Side-chain swaps in a nanobody modelled against the Helicobacter HP0268 domain-containing protein

A strand-borne tyrosine, with a broad ring and a polar tip, is the landmark of the site examined here on the HP0268 domain-containing protein from Helicobacter. All structures and outcomes below were computed, by predicting each complex and scoring its interface, and none was measured.

The target sequence, possibly one domain of the protein, was: MELKIARADLHTKKKNEAKISLDEIKTRVQEHNEHAFYLDGTNTHKDMQKAKASLEKSGLRVQLNEVRYGLDDNTYIYELYVV

The starting nanobody (VHH) sequence was: QVQLQESGGGLVQAGGSLRLSCAASERTFSIKVMGWFRQGPGKEREFAAAIFVYADLTYYADSVKGRFTISRDNDKNTVYLQMNSLKPDDTAVYYCAASESANDFLRGPPEAKFYWGQGTQVTVSS

In silico complex, binder last:
């Protein structure tokens, strides 16, 4: 499963085509001590829940949050916070 | 306990530039966002700019977008605010803030739980 990475400037309309796999997330947590990953709002809620569950099955503790950066209902990204 | 120290404020003519710095006393992985709020004379403290500590993600208030640039140096636990094309309306005390919740910067004070700096005065003369 690959997830779209959040864009660098949240106010731009330009889509970010970069993706990250769940295996790369696991590697960054386990080998590089990374804890937070920000995924684009165009990833579906269902896919984000599946990603959380898959990471949890691998033994990680994961919080999935929406991060809102504007006043409109559609101006959000996802945060996967892994411990 | 995180302590924040601002520097770089001062007096500048309209059209000029300043660079603010905010150093955190220690790095903790629980801090997710750092940024800047400002409070003009007789006004409420308002959001200016934020940067995610663990990603190349930024966002700005509309009033400063295109003129201000926030950046970070995680090795120094420091964020910077480059302020260009300054206007008299930018006159304010600028406060560095840090949060364990990425959502809190849009809610603003007093409802958010931030670590705050002491503030640095920026004065833009006409």
């Amino acid at each position: 499963m690959e997830l779209k990475i959040a864009r660098a400037d949240l106010h731009t309309k330009k889509k970010n085509e970069a993706k990250i796999s769940l295996d790369e997330i696991k590697t960054r947590v386990q080998e590089h001590n990374e804890h937070a990953f920000y995924l684009d709002g165009t990833n579906t809620h269902k896919d984000m829940q599946k990603a959380k569950a898959s990471l949890e099955k691998s033994g990680l503790r994961v919080q999935l949050n929406e991060v809102r950066y504007g006043l409109d209902d559609n101006t959000y990204i996802y945060e996967l916070y892994v411990v | 306990q995180v302590q924040l120290q601002e520097s770089g404020g001062g007096l500048v003519q309209a059209g000029g530039s300043l660079r603010l710095s905010c150093a955190a006393s220690e790095r903790t992985f629980s801090i997710k966002v750092m940024g800047w709020f400002r409070q003009g004379p007789g006004k409420e403290r308002e959001f200016a700019a934020a940067i995610f500590v663990y990603a190349d993600l930024t966002y700005y208030a509309d009033s400063v977008k295109g003129r201000f640039t926030i950046s970070r140096d995680n090795d120094k636990n420091t964020v910077y605010l480059q302020m260009n094309s300054l206007k008299p309306d930018d006159t304010a005390v600028y406060y560095c803030a840090a949060s364990e919740s990425a959502n809190d910067f849009l809610r603003g004070p007093p409802e958010a739980k931030f670590y705050w700096g002491q503030g640095t005065q920026v004065t833009v003369s006409s």

Residues were numbered sequentially along each chain, without an antibody numbering scheme. Every swap was made in the binder, and each trial was compared with the parent sequence, the best design up to that point. The starting nanobody could not be placed reliably on the target, so what its residues touched was unknown.

Trial 1 combined F52Y, A55F and D56V in CDR2. The variant underperformed in silico and also lacked a dependable placement. The added hydroxyl, the new ring and the removed charge could not be judged separately.

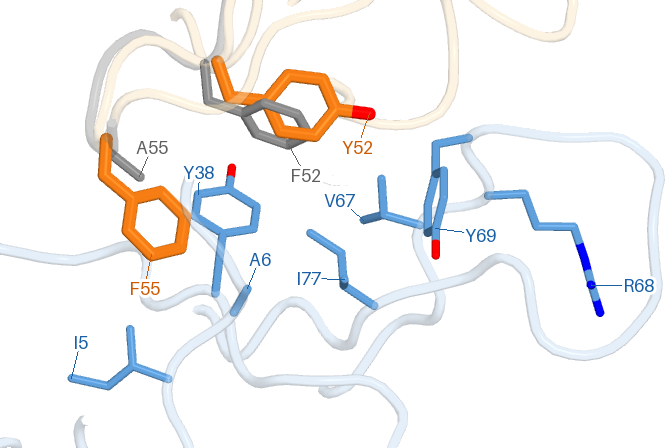
F52Y and A55F with target Ala6, Tyr38, Val67 and Tyr69, showing old side chains in gray, new ones in orange and target residues in blue. Here and below, any dashes link polar atoms that lie close in one sampled model; a bond that most other predictions lack is treated as absent in the text.

Trial 2 made F52P alone, exchanging an aromatic CDR2 residue for proline. The result was a predicted loss, with no trustworthy contacts to explain it. Proline both removes a flat packing surface and restricts the backbone, and either might have mattered.

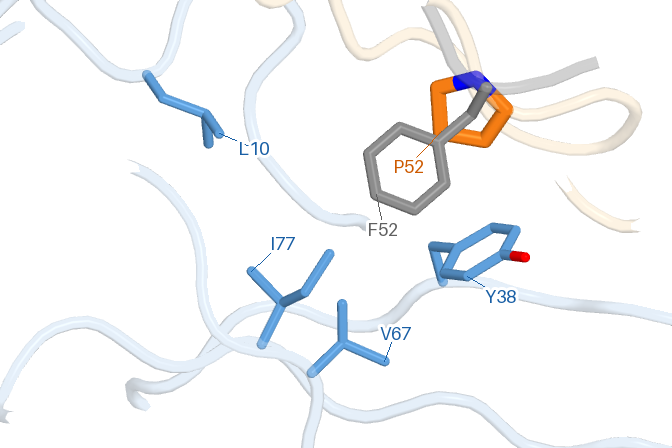
F52P with target Leu10, Tyr38, Val67 and Ile77.

In trial 3, Y59I replaced a CDR2 tyrosine with a branched aliphatic residue. The score was essentially unchanged, and the parent sequence was kept. The binding orientation remained uncertain.

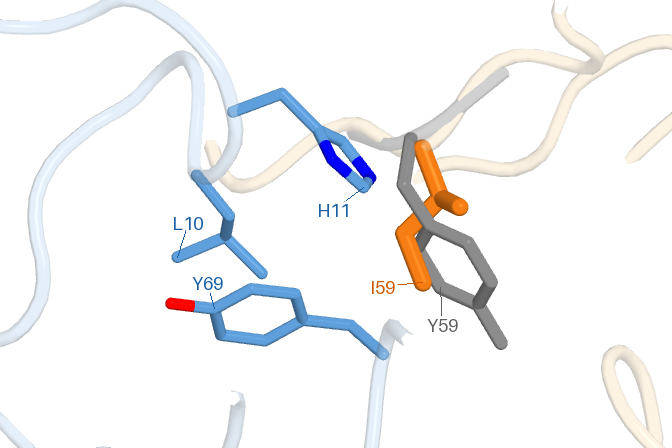
Y59I with target Leu10, His11 and Tyr69.

Trial 4 introduced L57Y, putting a phenol ring in place of a CDR2 leucine. This design was inferior by the score. Greater bulk was a possible cause, although the model was too uncertain to show it.

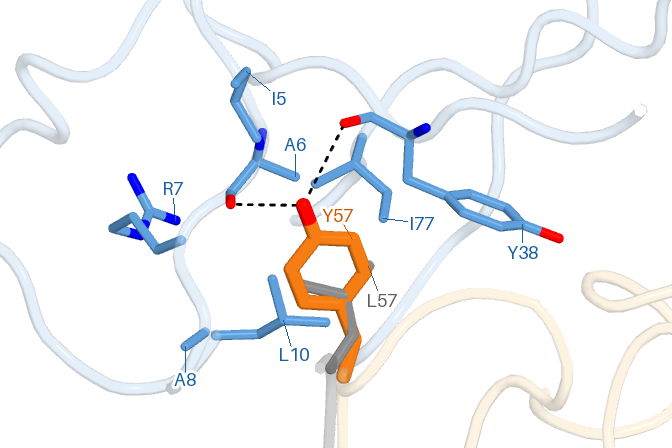
L57Y with target Ala6, Ala8, Leu10, Tyr38 and Ile77.

Trial 5 joined F29N in CDR1 to L57F and Y59M in CDR2, removing two rings and adding one. Together the swaps were predicted to diminish binding. No credible interface emerged to indicate which was responsible.

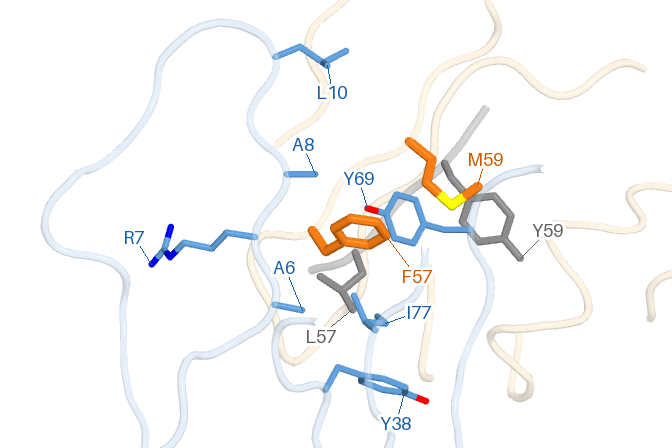
L57F and Y59M with target Ala8, Leu10, Tyr38 and Tyr69.

Trial 6 returned to binder Tyr59 with Y59L. The variant scored level with the parent sequence and was not carried forward. It could, however, be placed on the target, with its Leu59 against target Leu10, His11 and Tyr69. These loop residues apparently accommodated an aliphatic side chain without any clear benefit to the score.

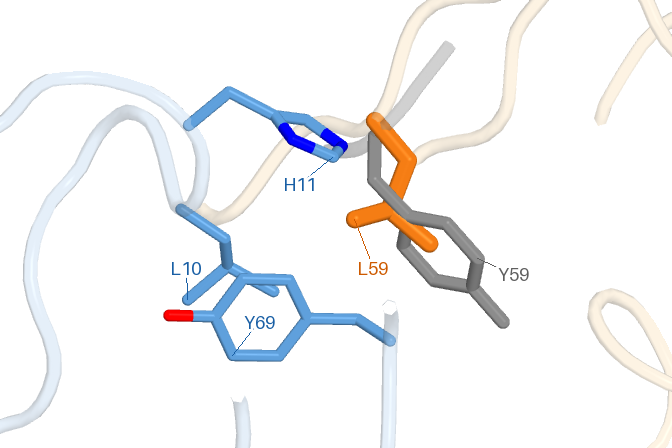
Y59L with target Leu10, His11 and Tyr69.

Trial 7 altered each binding loop, with K32R in CDR1, F52E in CDR2 and A102V in CDR3. The combination gave a predicted loss and no settled orientation. Replacing a hydrophobic ring with a carboxylate was chemically the most drastic step, but its effect was not isolated.

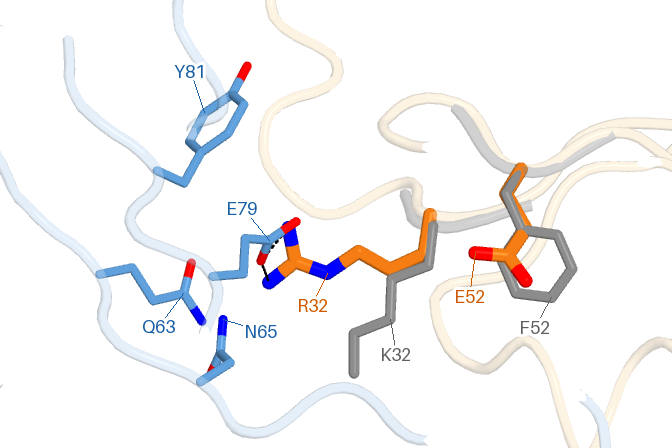
K32R and F52E with target Gln63, Asn65, Glu79 and Tyr81, the old binder superimposed on the new pose.

In trial 8, D56L in CDR2 accompanied A102V and N103V in CDR3, making both loops more hydrophobic. The design underperformed in silico, and its contacts could not be assigned. Extra nonpolar surface at these positions was apparently not enough to establish an interface.

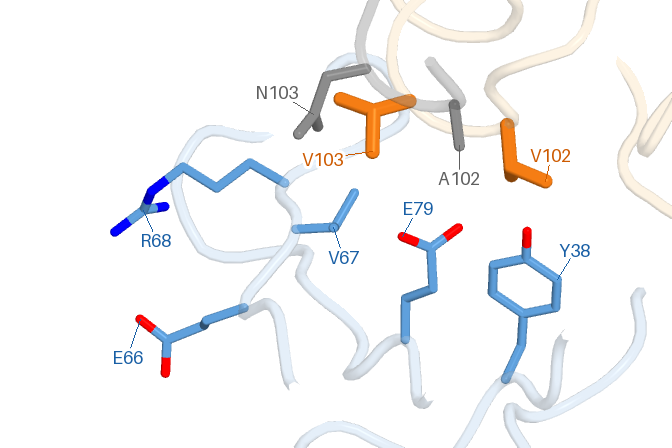
N103V and A102V with target Tyr38, Glu66, Val67 and Arg68.

Trial 9 tested L57Q, substituting a polar amide for the CDR2 leucine. The swap was predicted to diminish binding. A preference for a nonpolar side chain here would fit that result, though no reliable structure supported the inference.

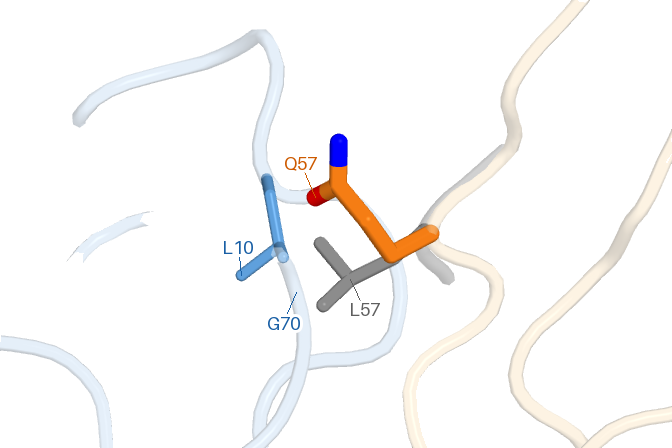
L57Q with target Leu10 and Gly70, the old binder superimposed on the new pose.

Trial 10 shortened two CDR2 side chains through D56A and Y59S and added a positive charge to CDR3 through N103K. The score showed no appreciable change, so the parent sequence stayed. The complex was still poorly defined, and the swaps may have been individually neutral or may have offset one another.

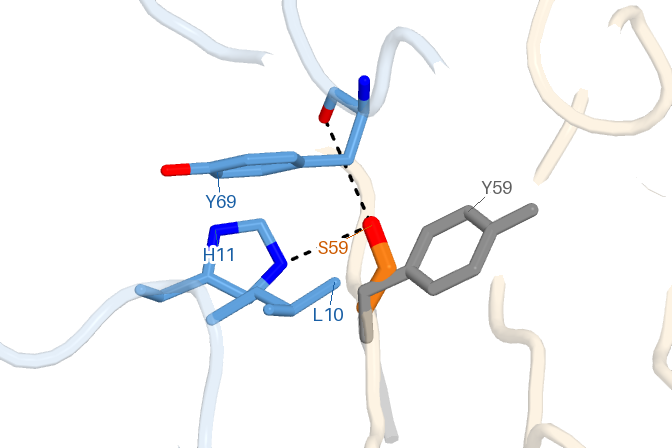
Y59S with target Leu10, His11 and Tyr69.

Trial 11 combined F29S and S30P in CDR1 with F52R in CDR2. The variant was inferior by the score and had no interpretable contacts. Designs carrying tyrosine, proline, glutamate or arginine at binder position 52 had now all underperformed, which suggested a role for phenylalanine, although only proline had been tested alone.

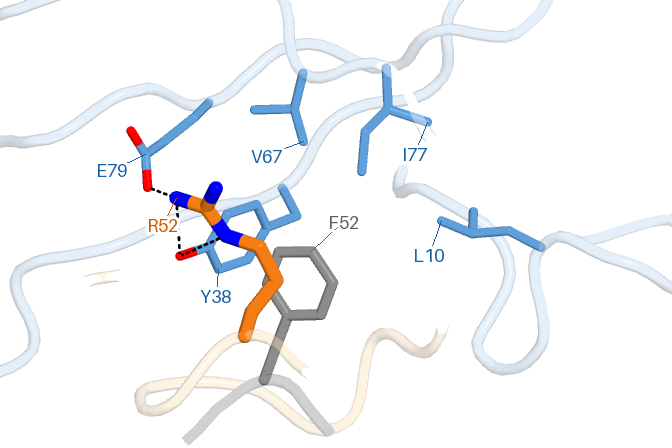
F52R with target Leu10, Tyr38, Val67 and Glu79.

Trial 12 examined the CDR2 swap L57F by itself. A predicted loss followed, again without a secure placement. Taken with L57Y, it suggested that a rigid ring suited this position poorly, with or without a hydroxyl.

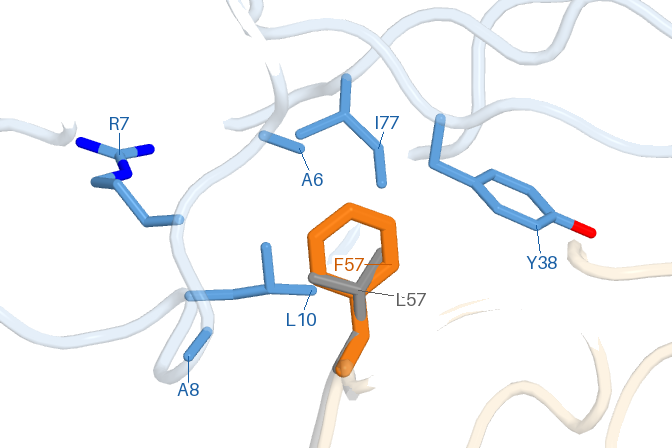
L57F with target Ala6, Ala8, Leu10, Tyr38 and Ile77.

Trial 13 reversed a CDR1 charge with K32E and replaced two leucines, through L57M in CDR2 and L106T in CDR3. This design outperformed the starting nanobody in silico and became the parent sequence, with all three swaps carried forward. Its interface was defined well enough to read. Binder Met57 lay among target Ala6, Arg7, Ala8, Leu10, Tyr38 and Ile77, a largely nonpolar patch that a flexible, unbranched side chain might fit more easily than a ring or an amide. Binder Thr106 formed a hydrogen bond to the backbone of target Tyr69, which a leucine side chain cannot do. Binder Glu32, however, sat close to target Glu79, a presumably repulsive pairing. The gain could be credited only to the set as a whole.

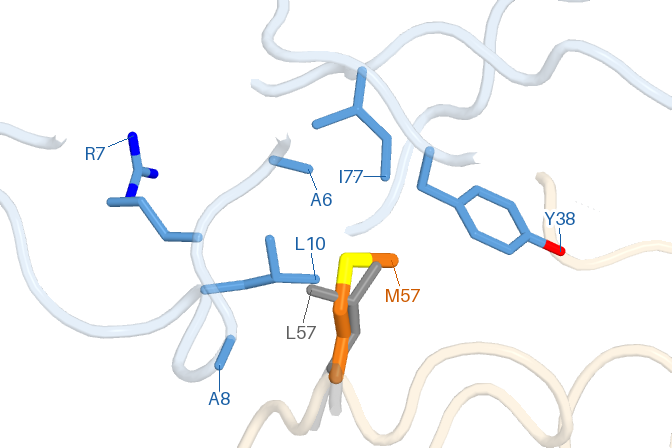
L57M with target Ala6, Arg7, Ala8, Leu10, Tyr38 and Ile77.

Trial 14 made Y59F in CDR2 with D104E and T106G in CDR3. In the parent sequence, binder Tyr59 rested against target Leu10, His11, Tyr69 and Gly70. Binder Asp104 lay along target Arg68, joined to it by a salt bridge and a hydrogen bond between backbones, while binder Thr106 bonded to the backbone of target Tyr69. The swaps produced a large predicted loss, and the nanobody could no longer be positioned with confidence. Glycine removed a hydroxyl and may have loosened the loop, the longer glutamate may have disturbed the pairing with Arg68, and phenylalanine lacked the polar tip of tyrosine. Any of these could have contributed.

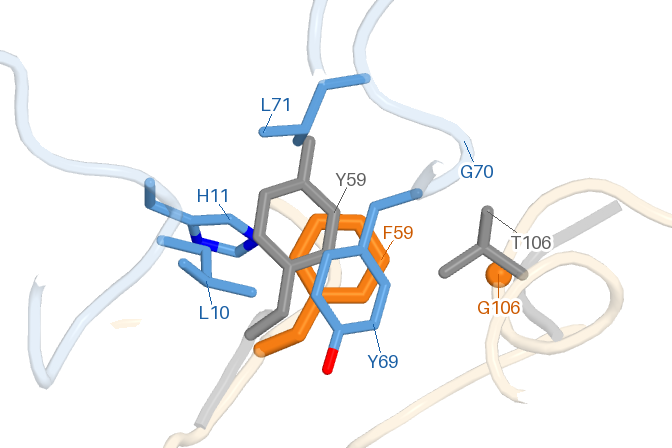
Y59F and T106G with target Leu10, His11, Tyr69, Gly70 and Leu71.

Trial 15 applied E32R to the CDR1 glutamate that lay near target Glu79. The swap was predicted to boost binding greatly, and the variant became the parent sequence. Binder Arg32 formed a salt bridge with Glu79 and both leaned against and hydrogen-bonded to target Tyr81. Elsewhere, binder Phe29 reached target Tyr81, binder Tyr54 reached target Glu34, and the backbone of binder Tyr60 bonded to target His11, while binder Met57 lost touch with target Arg7. Turning a repulsion into an attraction probably drove the gain and helped the neighboring loops settle. Arginine at this position had also appeared in the underperforming design of trial 7, so its value likely depended on the accompanying residues.

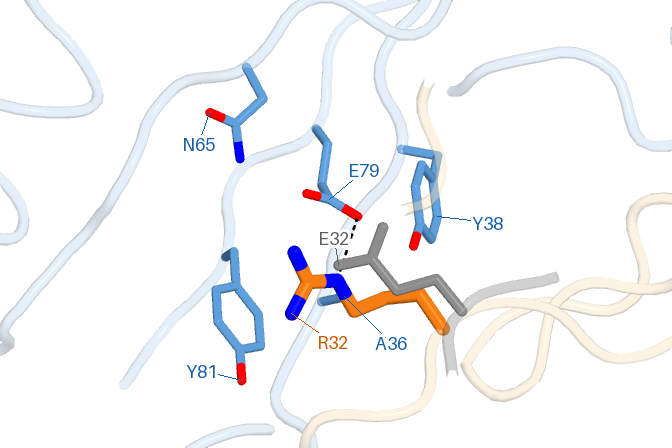
E32R with target Ala36, Tyr38, Asn65, Glu79 and Tyr81.

In trial 16, R32Q put a neutral amide in place of the arginine that engaged target Glu79 and Tyr81. The variant was far inferior by the score and lost its defined orientation. Glutamine can form hydrogen bonds, but it is shorter and cannot make a salt bridge, which plausibly accounted for the loss. Charge alone did not explain why the glutamate version had been placed reliably when this one was not.

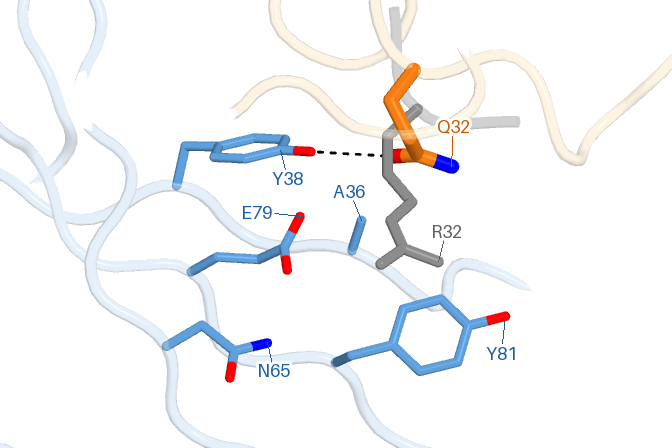
R32Q with target Ala36, Tyr38, Asn65, Glu79 and Tyr81.

Trial 17 made Y54S in CDR2, where the tyrosine had covered target Glu34, His35 and Ala36. The design underperformed by a wide margin in silico. Binder Ser54 only grazed target Ala36 and Tyr38, and contacts also disappeared between binder Phe29 and target Tyr81 and between binder Phe105 and target Tyr69. Because serine retained a hydroxyl, the ring's surface and reach were probably what mattered, both locally and in steadying the wider interface.

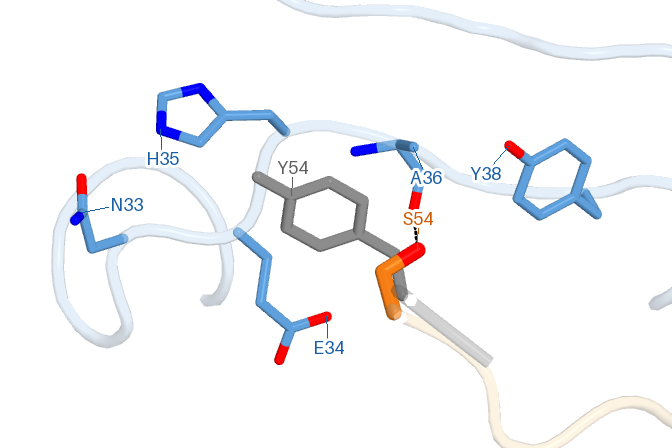
Y54S with target Asn33, Glu34, His35, Ala36 and Tyr38.

Trial 18 introduced leucines through F29L in CDR1 and D56L and Y59L in CDR2. Binder Phe29 had contacted target His35 and Tyr81, binder Asp56 had just brushed target Ala8, and binder Tyr59 had lain against target Leu10, His11 and Tyr69. The predicted loss was large, and the parent sequence was retained. Binder Leu29 kept His35 but not Tyr81, and binder Leu56 remained marginal. Binder Leu59 touched target Tyr69 and Leu71 while giving up Leu10 and His11, and binder Phe105 parted from Tyr69. The leucines may have been too small to span the surfaces covered by the rings. No single swap could be blamed, however, particularly as Y59L alone had been neutral in the starting nanobody and had reached Leu10 and His11 there.

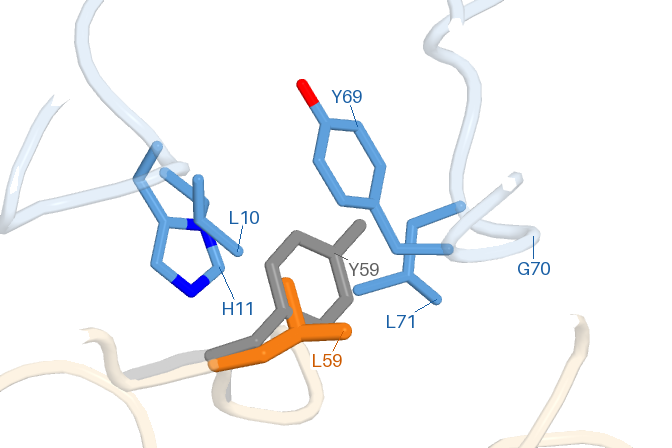
Y59L with target Leu10, His11, Tyr69, Gly70 and Leu71.

The best design overall came from trial 15 and differed from the start by K32R, L57M and L106T. It was far superior to the starting nanobody by the score, although its interface was predicted with only moderate confidence.

Its sequence was: QVQLQESGGGLVQAGGSLRLSCAASERTFSIRVMGWFRQGPGKEREFAAAIFVYADMTYYADSVKGRFTISRDNDKNTVYLQMNSLKPDDTAVYYCAASESANDFTRGPPEAKFYWGQGTQVTVSS

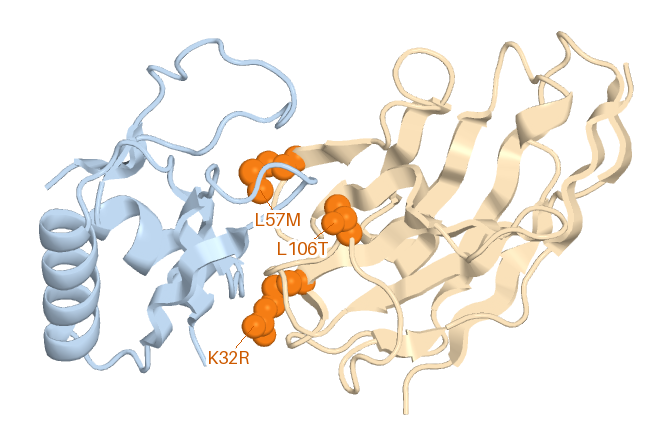
The whole final complex, with the target in pale blue, the binder in pale orange and the side chains changed by K32R, L57M and L106T as orange spheres.

The predictions most clearly favored two binder features, each supported by single swaps: a long, positively charged arginine at position 32, facing target Glu79 and Tyr81, and a tyrosine ring at position 54, across target Glu34, His35 and Ala36. Around target Tyr38, the favored design used nonpolar side chains, namely binder Phe52, Ala55, Met57 and Ala102, although the benefit of methionine was never isolated. Further rings flanked this center, with binder Phe29 on target His35 and Tyr81, binder Tyr59 on target Leu10, His11 and Tyr69, and binder Phe105 also on Tyr69.

Hydrogen bonds to the target's backbone supplemented this packing. Binder Thr58 paired with target Ala8, and binder Asn103 and Asp104 bonded to target Arg68, while the binder's framework residues Tyr60 and Lys65 met target His11. Binder Thr106 was retained, though its bond to target Tyr69 was not among the main contacts of the final model. The predictions argued against an acidic residue or a neutral amide at binder position 32, a small side chain at 54, and a ring or polar amide at 57. On evidence drawn mostly from combined swaps, they also favored keeping the binder's rings at 29, 52 and 59 and leaving Asp104 and Thr106 undisturbed.